Designing a minibinder for a Vibrio replicative DNA helicase

The binder covers a mostly helical surface of the Vibrio replicative DNA helicase, where hydrophobic patches lie beside acidic side chains. All structures and binding outcomes here are inferred by computation, not measured.

Target sequence, possibly a single domain: MSTADHKYAFDDMKESNPGYITAFVQKANAYLENDIDDSWVEEMLDELLPKHPDNIDLLGVYVSLQGVAGMLCNTVDAYQKICNAEPTFENRFSLAEALVESVEFDLFSLGSGTPKDIVIQTSKKSIQQSLMITEELTKETTDNNWRSLIDECIERAHQIKSQLTVL

Starting minibinder, 72 residues: MSLHRYIADRYPNLTFEEFKKLAAELLGVDDPDDPEFVEFAKMLYFRYKRYQRELHTAKKLGGKSGRSARRR

The two are predicted to dock like this:
């Protein structure tokens, strides 16, 4: 079934079905978990997220979609909302990584429109937030594999701080 | 399979310049220094680096992590 066929069938149901967001989320998560073509998921999120910007299940689909696409850098706002509702260890680590990835992306893309001084100021705040989160997470785990991942995130954040001081 | 994952699976430690030249070759781009292609390659390289980090995270944790708010 093509992406267009999925969209038309689902759109026909959404106004008359009070559970349509739940149905979308379940189907989208199954698609993303099985590495199925996610064009339909992206198109539906573009319509649904603006209408339900704080729906945690839709935000969960969004961060999964960005993860499949390799674009964790796009997930800061979404993970912030997810963490506000469900501040699990894993969600907080994902937010800390997203903050670092967002800064890495912005610095890699310097010259693409946003004034440099704004990018630097935003990046400093994002890195400070990431380091505050990872400092907390370090105290909350004794798992060596998690400590390794947290330490790598911290190291990336310090490399960015060094980069920011010479811009 | 997407191009950045294809490259990551076969060539895990490319610099941007190496990645750009390989991507141009695979896509049939005549001039890898064409500005429009360079901007595309920068985005693709960022996704390549993120994919490698996701593989590293999964290896450390025995599965995928950070792709969804839900866990099983």
């Amino acid at each position: 079934m093509s992406t267009a066929d999925h969209k038309y069938a689902f759109d026909d149901m959404k106004e008359s079905n009070p559970g349509y967001i739940t149905a979308f989320v379940q189907k989208a998560n199954a698609y993303l978990e099985n590495d199925i073509d996610d064009s339909w998921v992206e198109e539906m999120l573009d319509e649904l997220l603006p209408k339900h910007p704080d729906n945690i299940d839709l935000l969960g689909v969004y961060v999964s979609l960005q993860g499949v696409a390799g674009m964790l850098c796009n997930t800061v706002d979404a993970y912030q909302k997810i963490c506000n509702a469900e501040p699990t260890f894993e969600n907080r680590f994902s937010l800390a990584e997203a903050l670092v990835e967002s800064v890495e992306f912005d610095l890699f893309s310097l010259g693409s429109g946003t004034p440099k001084d704004i990018v630097i100021q935003t990046s400093k705040k994002s890195i400070q937030q990431s380091l505050m989160i990872t400092e907390e997470l370090t105290k909350e785990t004794t798992d060596n594999n998690w400590r390794s991942l947290i330490d790598e995130c911290i190291e990336r954040a310090h490399q960015i701080k060094s980069q920011l001081t010479v811009l | 399979m997407s191009l950045h994952r294809y490259i990551a699976d076969r060539y895990p430690n490319l610099t941007f310049e190496e990645f750009k030249k390989l991507a141009a070759e695979l896509l049939g781009v005549d001039d890898p220094d064409d500005p429009e292609f360079v901007e595309f390659a920068k985005m693709l390289y960022f996704r390549y680096k993120r994919y490698q980090r996701e593989l590293h995270t999964a290896k450390k944790l025995g599965g995928k992590s950070g792709r969804s708010a839900r866990r099983r």

The binder makes most of its initial contacts through its third helix. Each mutant is built from, and compared with, the best design so far, called the incumbent. All mutations are in the binder.

What does F46H/R70Q do to the starting design?

Result: Predicted binding is much weaker. In the incumbent, Phe46 of helix 3 rests against the target's Cys73, Glu101, Glu104 and Phe105, while Arg70 of helix 4 pairs with target Glu33. The mutant cannot be placed reliably, so neither mutation can be singled out.

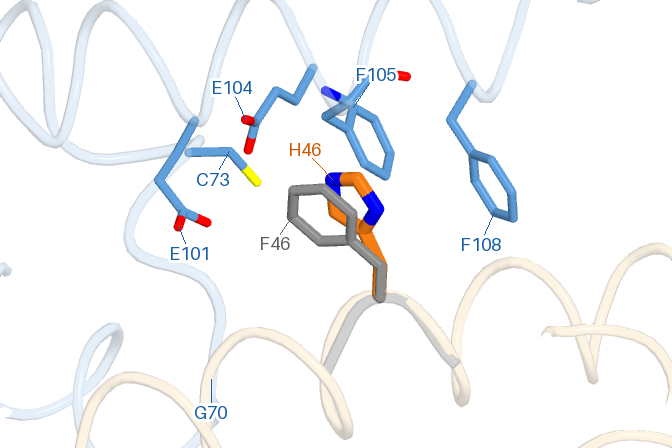
F46H overlaid on the earlier pose near Cys73, Glu101, Glu104 and Phe105, with the old side chain gray, the new one orange and target residues blue. Only one of the repeated predictions is pictured each time, with dashes for its possible hydrogen bonds; only those that persist from model to model count as bonds in the text.

How does R5M/G66T fare?

Result: Predicted binding is about the same. Arg5 in helix 1 gives up a salt bridge to target Asp35, and methionine only grazes target Val68. Neither glycine nor threonine at 66, in helix 4, holds a lasting contact. The bridge appears dispensable.

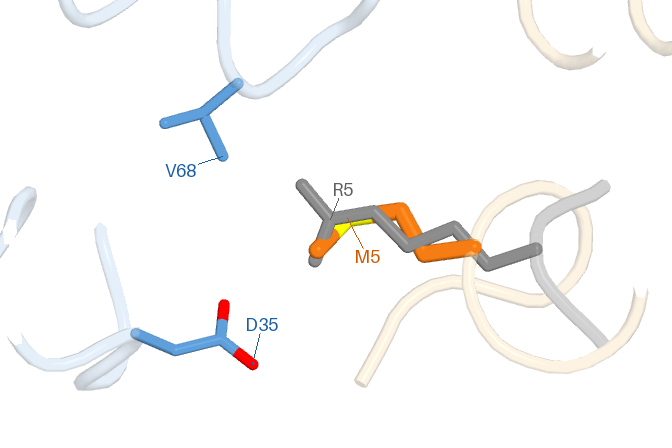
R5M with target Asp35 and Val68.

What follows from R47K/A69F?

Result: The mutant is expected to be a stronger binder and becomes the incumbent. Lys47 in helix 3 lies against target Gly70 and Met71, as arginine did. In helix 4, Phe69 replaces an unengaged alanine, meeting target Tyr79 and Asn91 and hydrogen-bonding through its backbone to Ser64. The added ring is a plausible cause, though it is not tested alone.

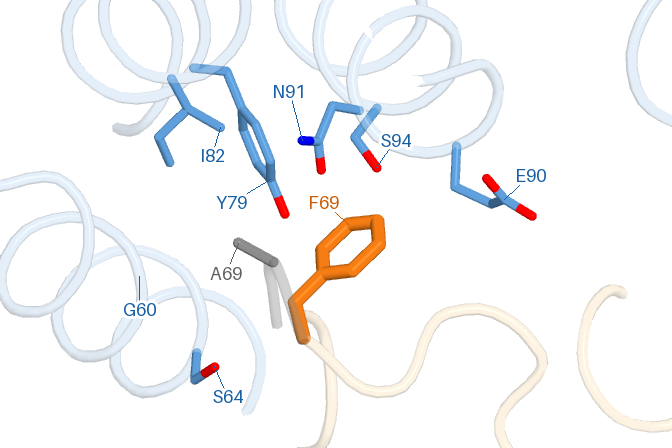
A69F among target Ser64, Tyr79 and Asn91.

What happens with K42R/L61R in helix 3?

Result: This pair is expected to hurt greatly, and no dependable pose emerges. Lys42 has no stable contact in the incumbent, whereas Leu61 nestles against target Trp146 and Leu149. A charge probably suits that hydrophobic patch poorly.

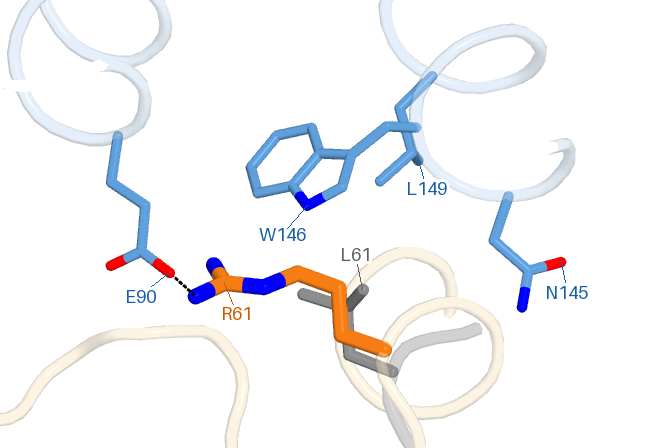
L61R near target Trp146 and Leu149.

What is the effect of L3K/H56K?

Result: Predicted binding is weaker. Position 3 in helix 1 stays clear of the target. His56 in helix 3 touches and hydrogen-bonds to target Glu152; Lys56 forms a salt bridge there instead, as does binder Lys60. The added charge pairs bring no net benefit.

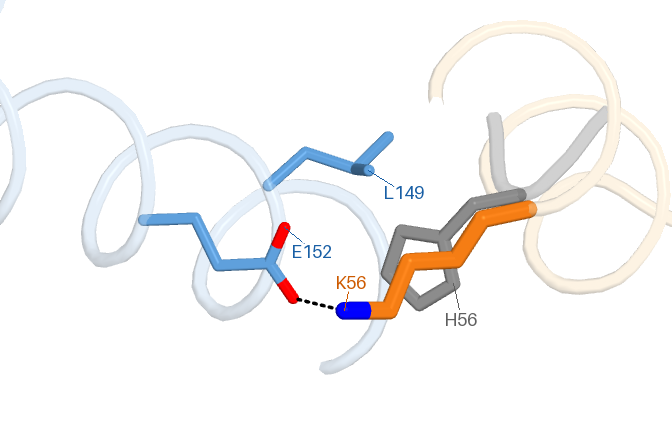
H56K beside target Leu149 and Glu152.

How does F46L/R70A compare?

Result: The mutant is expected to be a weaker binder, and its pose shifts. Leu46 keeps target Phe105 and reaches Phe108, but loses the ring's contacts with Cys73 and Glu104. Arg70 has no steady partner in this incumbent, and Ala70 merely brushes target Val63, Ser64 and Tyr79. Leucine may fill the site less well than phenylalanine.

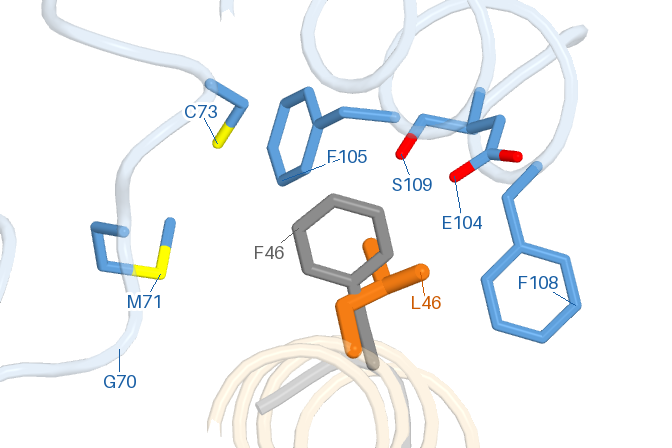
F46L among target Cys73, Glu104, Phe105 and Phe108.

What does H56K do alone?

Result: It is expected to hurt. Lysine makes a salt bridge to target Glu152 in place of histidine's hydrogen bond and close fit. A compact ring may suit this spot better than a flexible charged chain.

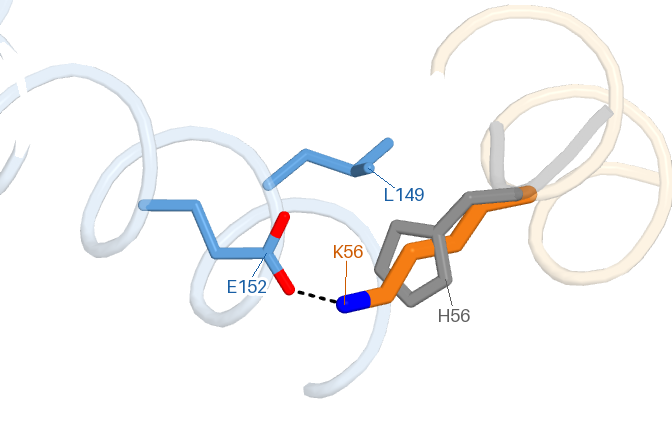
H56K with target Leu149 and Glu152.

What comes of R67K/R72K?

Result: Expected binding is essentially unchanged. Arg67 in helix 4 only skims target Ser94, and Lys67 finds no regular partner. Position 72, in the terminal loop, is unengaged either way, so there seems little to lose.

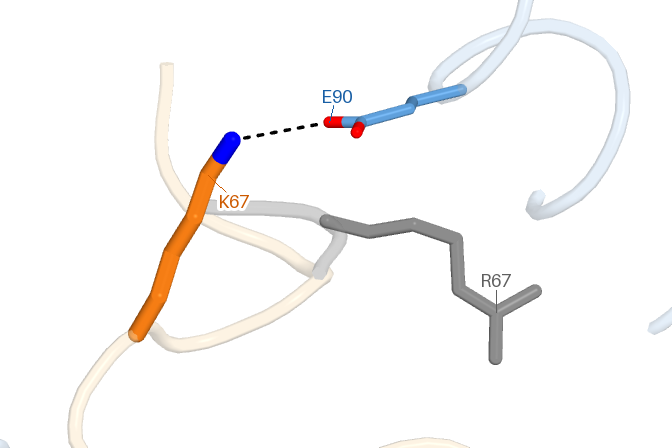
R67K near target Glu90, with the old binder overlaid on the new pose.

What about E54D/L61N in helix 3?

Result: Predicted binding is far weaker, with no trustworthy placement. Glu54 has only a glancing contact with target Gly67, while Leu61 covers target Trp146 and Leu149. A polar residue at 61 is again the likelier cause, although both mutants at this position carry a second mutation.

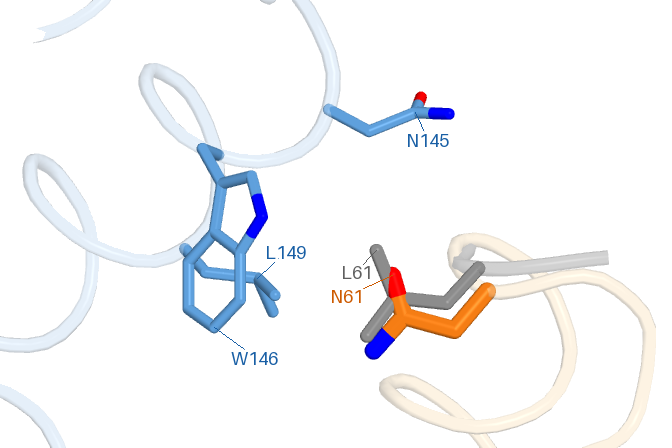
L61N near target Asn145, Trp146 and Leu149.

How does R50K, also in helix 3, turn out?

Result: The mutant is expected to be a much weaker binder. Arg50 lies along target Gly70 and Leu72 and forms salt bridges with Glu97 and Glu101, despite the like charge of target Arg156 nearby. Lysine keeps the positive charge but yields no reliable pose, so contacts cannot explain the loss.

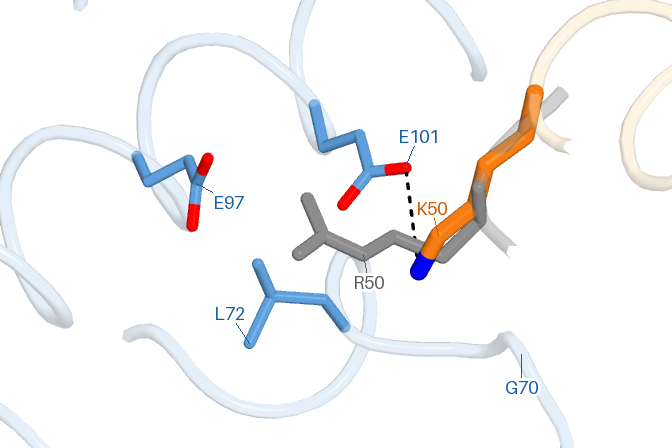
R50K with target Gly70, Leu72, Glu97 and Glu101.

What is the effect of R72V?

Result: Predicted binding stays about level. Neither side chain settles against the target, which suggests that this terminal position contributes little.

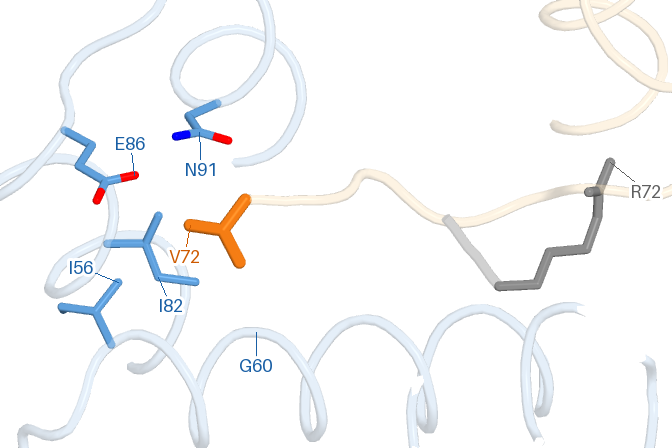
R72V with target Ile56, Ile82 and Glu86, the old binder overlaid on the new pose.

What does T57I/R67I do?

Result: The pair is expected to help, and this mutant is the new incumbent. Ile57 in helix 3 retains threonine's contact with target Leu149 and adds Phe93. Ile67 trades a faint touch on target Ser94 for contacts with Gly67 and Val68 and a backbone hydrogen bond to Ser64. The pose shifts, and binder Arg53 gains a salt bridge to target Glu97 and a hydrogen bond to the Leu149 backbone. Better hydrophobic coverage may contribute, but the credit cannot be divided.

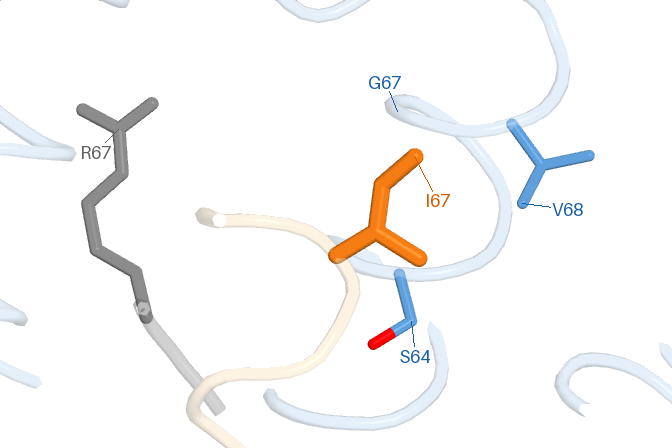
R67I beside target Ser64, Gly67 and Val68, with the old binder overlaid on the new pose.

What happens with R50E?

Result: Predicted binding is weaker. Glu50 still touches target Gly70 and hydrogen-bonds to the Leu72 backbone, but both salt bridges vanish and its negative charge sits near target Glu101, probably causing repulsion. Binder Ile67 also loses its hydrogen bond to target Ser64.

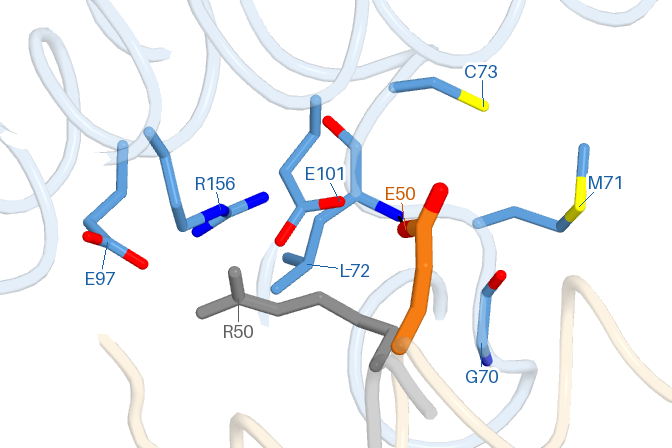
R50E among target Gly70, Leu72, Glu97 and Glu101.

How does G66L fare?

Result: The mutant is expected to be a stronger binder and takes over as the incumbent. Glycine scarcely reaches target Tyr79 and Ser94, whereas leucine fits against Leu72, Phe93, Ser94 and Glu97. Filling this partly hydrophobic space apparently outweighs the lost contacts of binder Met43 with target Phe108 and binder Ile57 with target Phe93. Threonine, tried here in an earlier design, made no such fit.

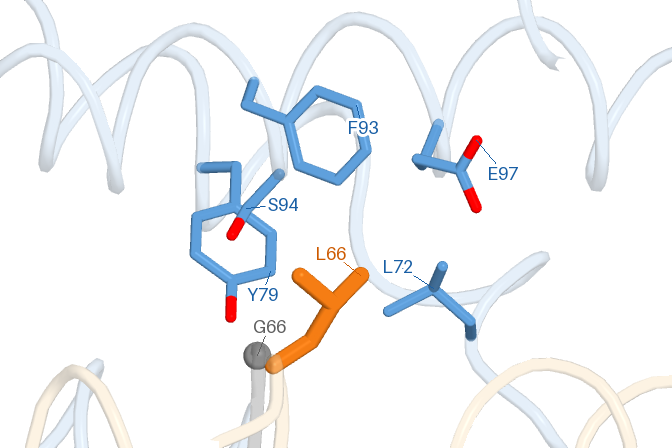
G66L among target Leu72, Phe93, Ser94 and Glu97.

What does H56K do in this incumbent?

Result: Predicted binding is weaker once more. Lysine touches target Glu152 and forms a salt bridge in place of histidine's hydrogen bond. The preference for histidine persists across designs, though the contacts do not fully account for it.

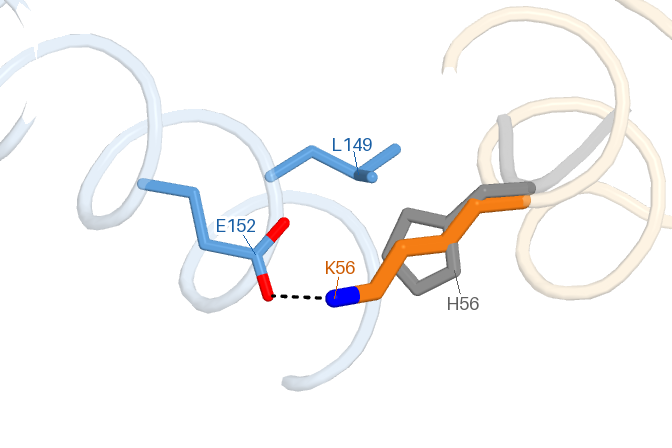
H56K next to target Leu149 and Glu152.

What follows from F69L/R70L?

Result: These mutations are expected to hurt. In the incumbent, Phe69 now leans on target Glu90 and Trp146, while Arg70 touches target Gly60 and Ile82 and pairs with Glu86. Neither leucine keeps a steady contact, and binder Leu66 loses target Leu72, Phe93 and Ser94. Helix 4 seems to loosen, through either mutation or both.

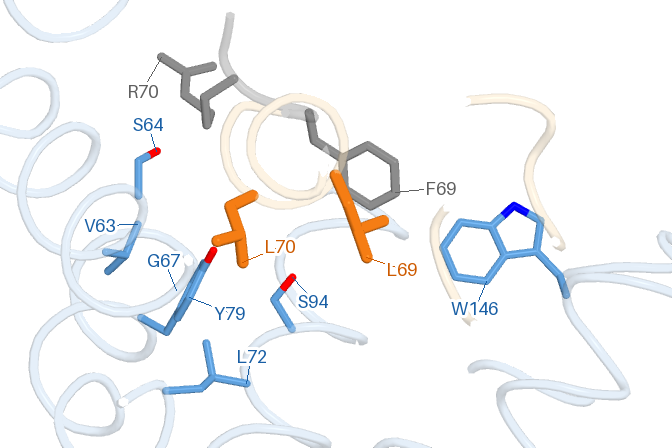
F69L/R70L with target Ser64, Leu72, Tyr79 and Trp146, the old binder overlaid on the new pose.

How does R50S/R70K compare?

Result: Predicted binding is about the same, so the incumbent stays. Ser50 gives up arginine's salt bridges but keeps target Gly70 and hydrogen-bonds to Glu101. Lys70 loses the bridge to target Glu86 and just grazes Val63. New contacts may compensate, including binder Met43 with target Phe108 and binder Tyr51 with target Val68. Arg50 is thus replaceable in this setting, and charge alone cannot explain why serine is tolerated when lysine was not.

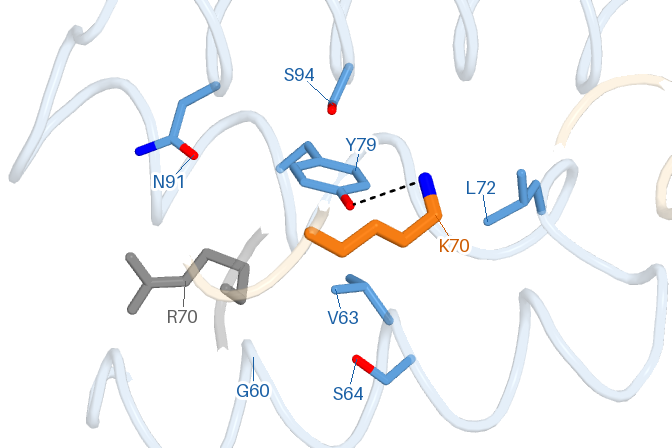
R70K near target Val63, Ser64 and Tyr79.

The best design overall carries R47K/T57I/G66L/R67I/A69F. It is expected to be a much stronger binder than the starting design, and its interface is modelled with confidence.

Final sequence: MSLHRYIADRYPNLTFEEFKKLAAELLGVDDPDDPEFVEFAKMLYFKYKRYQRELHIAKKLGGKSLISFRRR

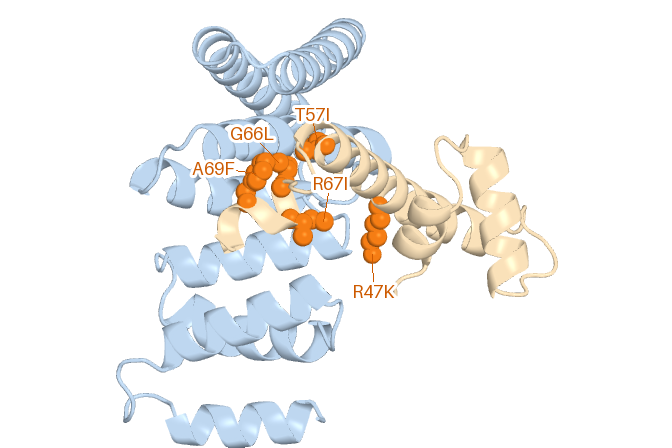
The final complex, with the target pale blue, the binder pale orange and side chains that differ from the start as orange spheres.

For this target, the predictions favor hydrophobic side chains along binder helices 3 and 4. The clearest case is Leu66, against target Leu72 and Phe93. Evidence from paired mutations also supports an aromatic ring at 46 beside target Phe105, leucine at 61 against target Trp146 and Leu149, isoleucines at 57 and 67 by target Leu149 and Val68, and phenylalanine at 69, which ends up by target Trp146.

At the target's acidic residues, the predictions favor particular side chains over positive charge in general: histidine at 56 facing Glu152, and arginine at 50 facing Glu97 and Glu101, with serine tolerated there alongside Lys70. They argue against lysine at 56, lysine or glutamate at 50 and, less directly, polar residues at 61, histidine or leucine at 46, and leucines at 69 and 70 together. Position 72 appears free to vary, and an added salt bridge is not by itself a sign of stronger predicted binding.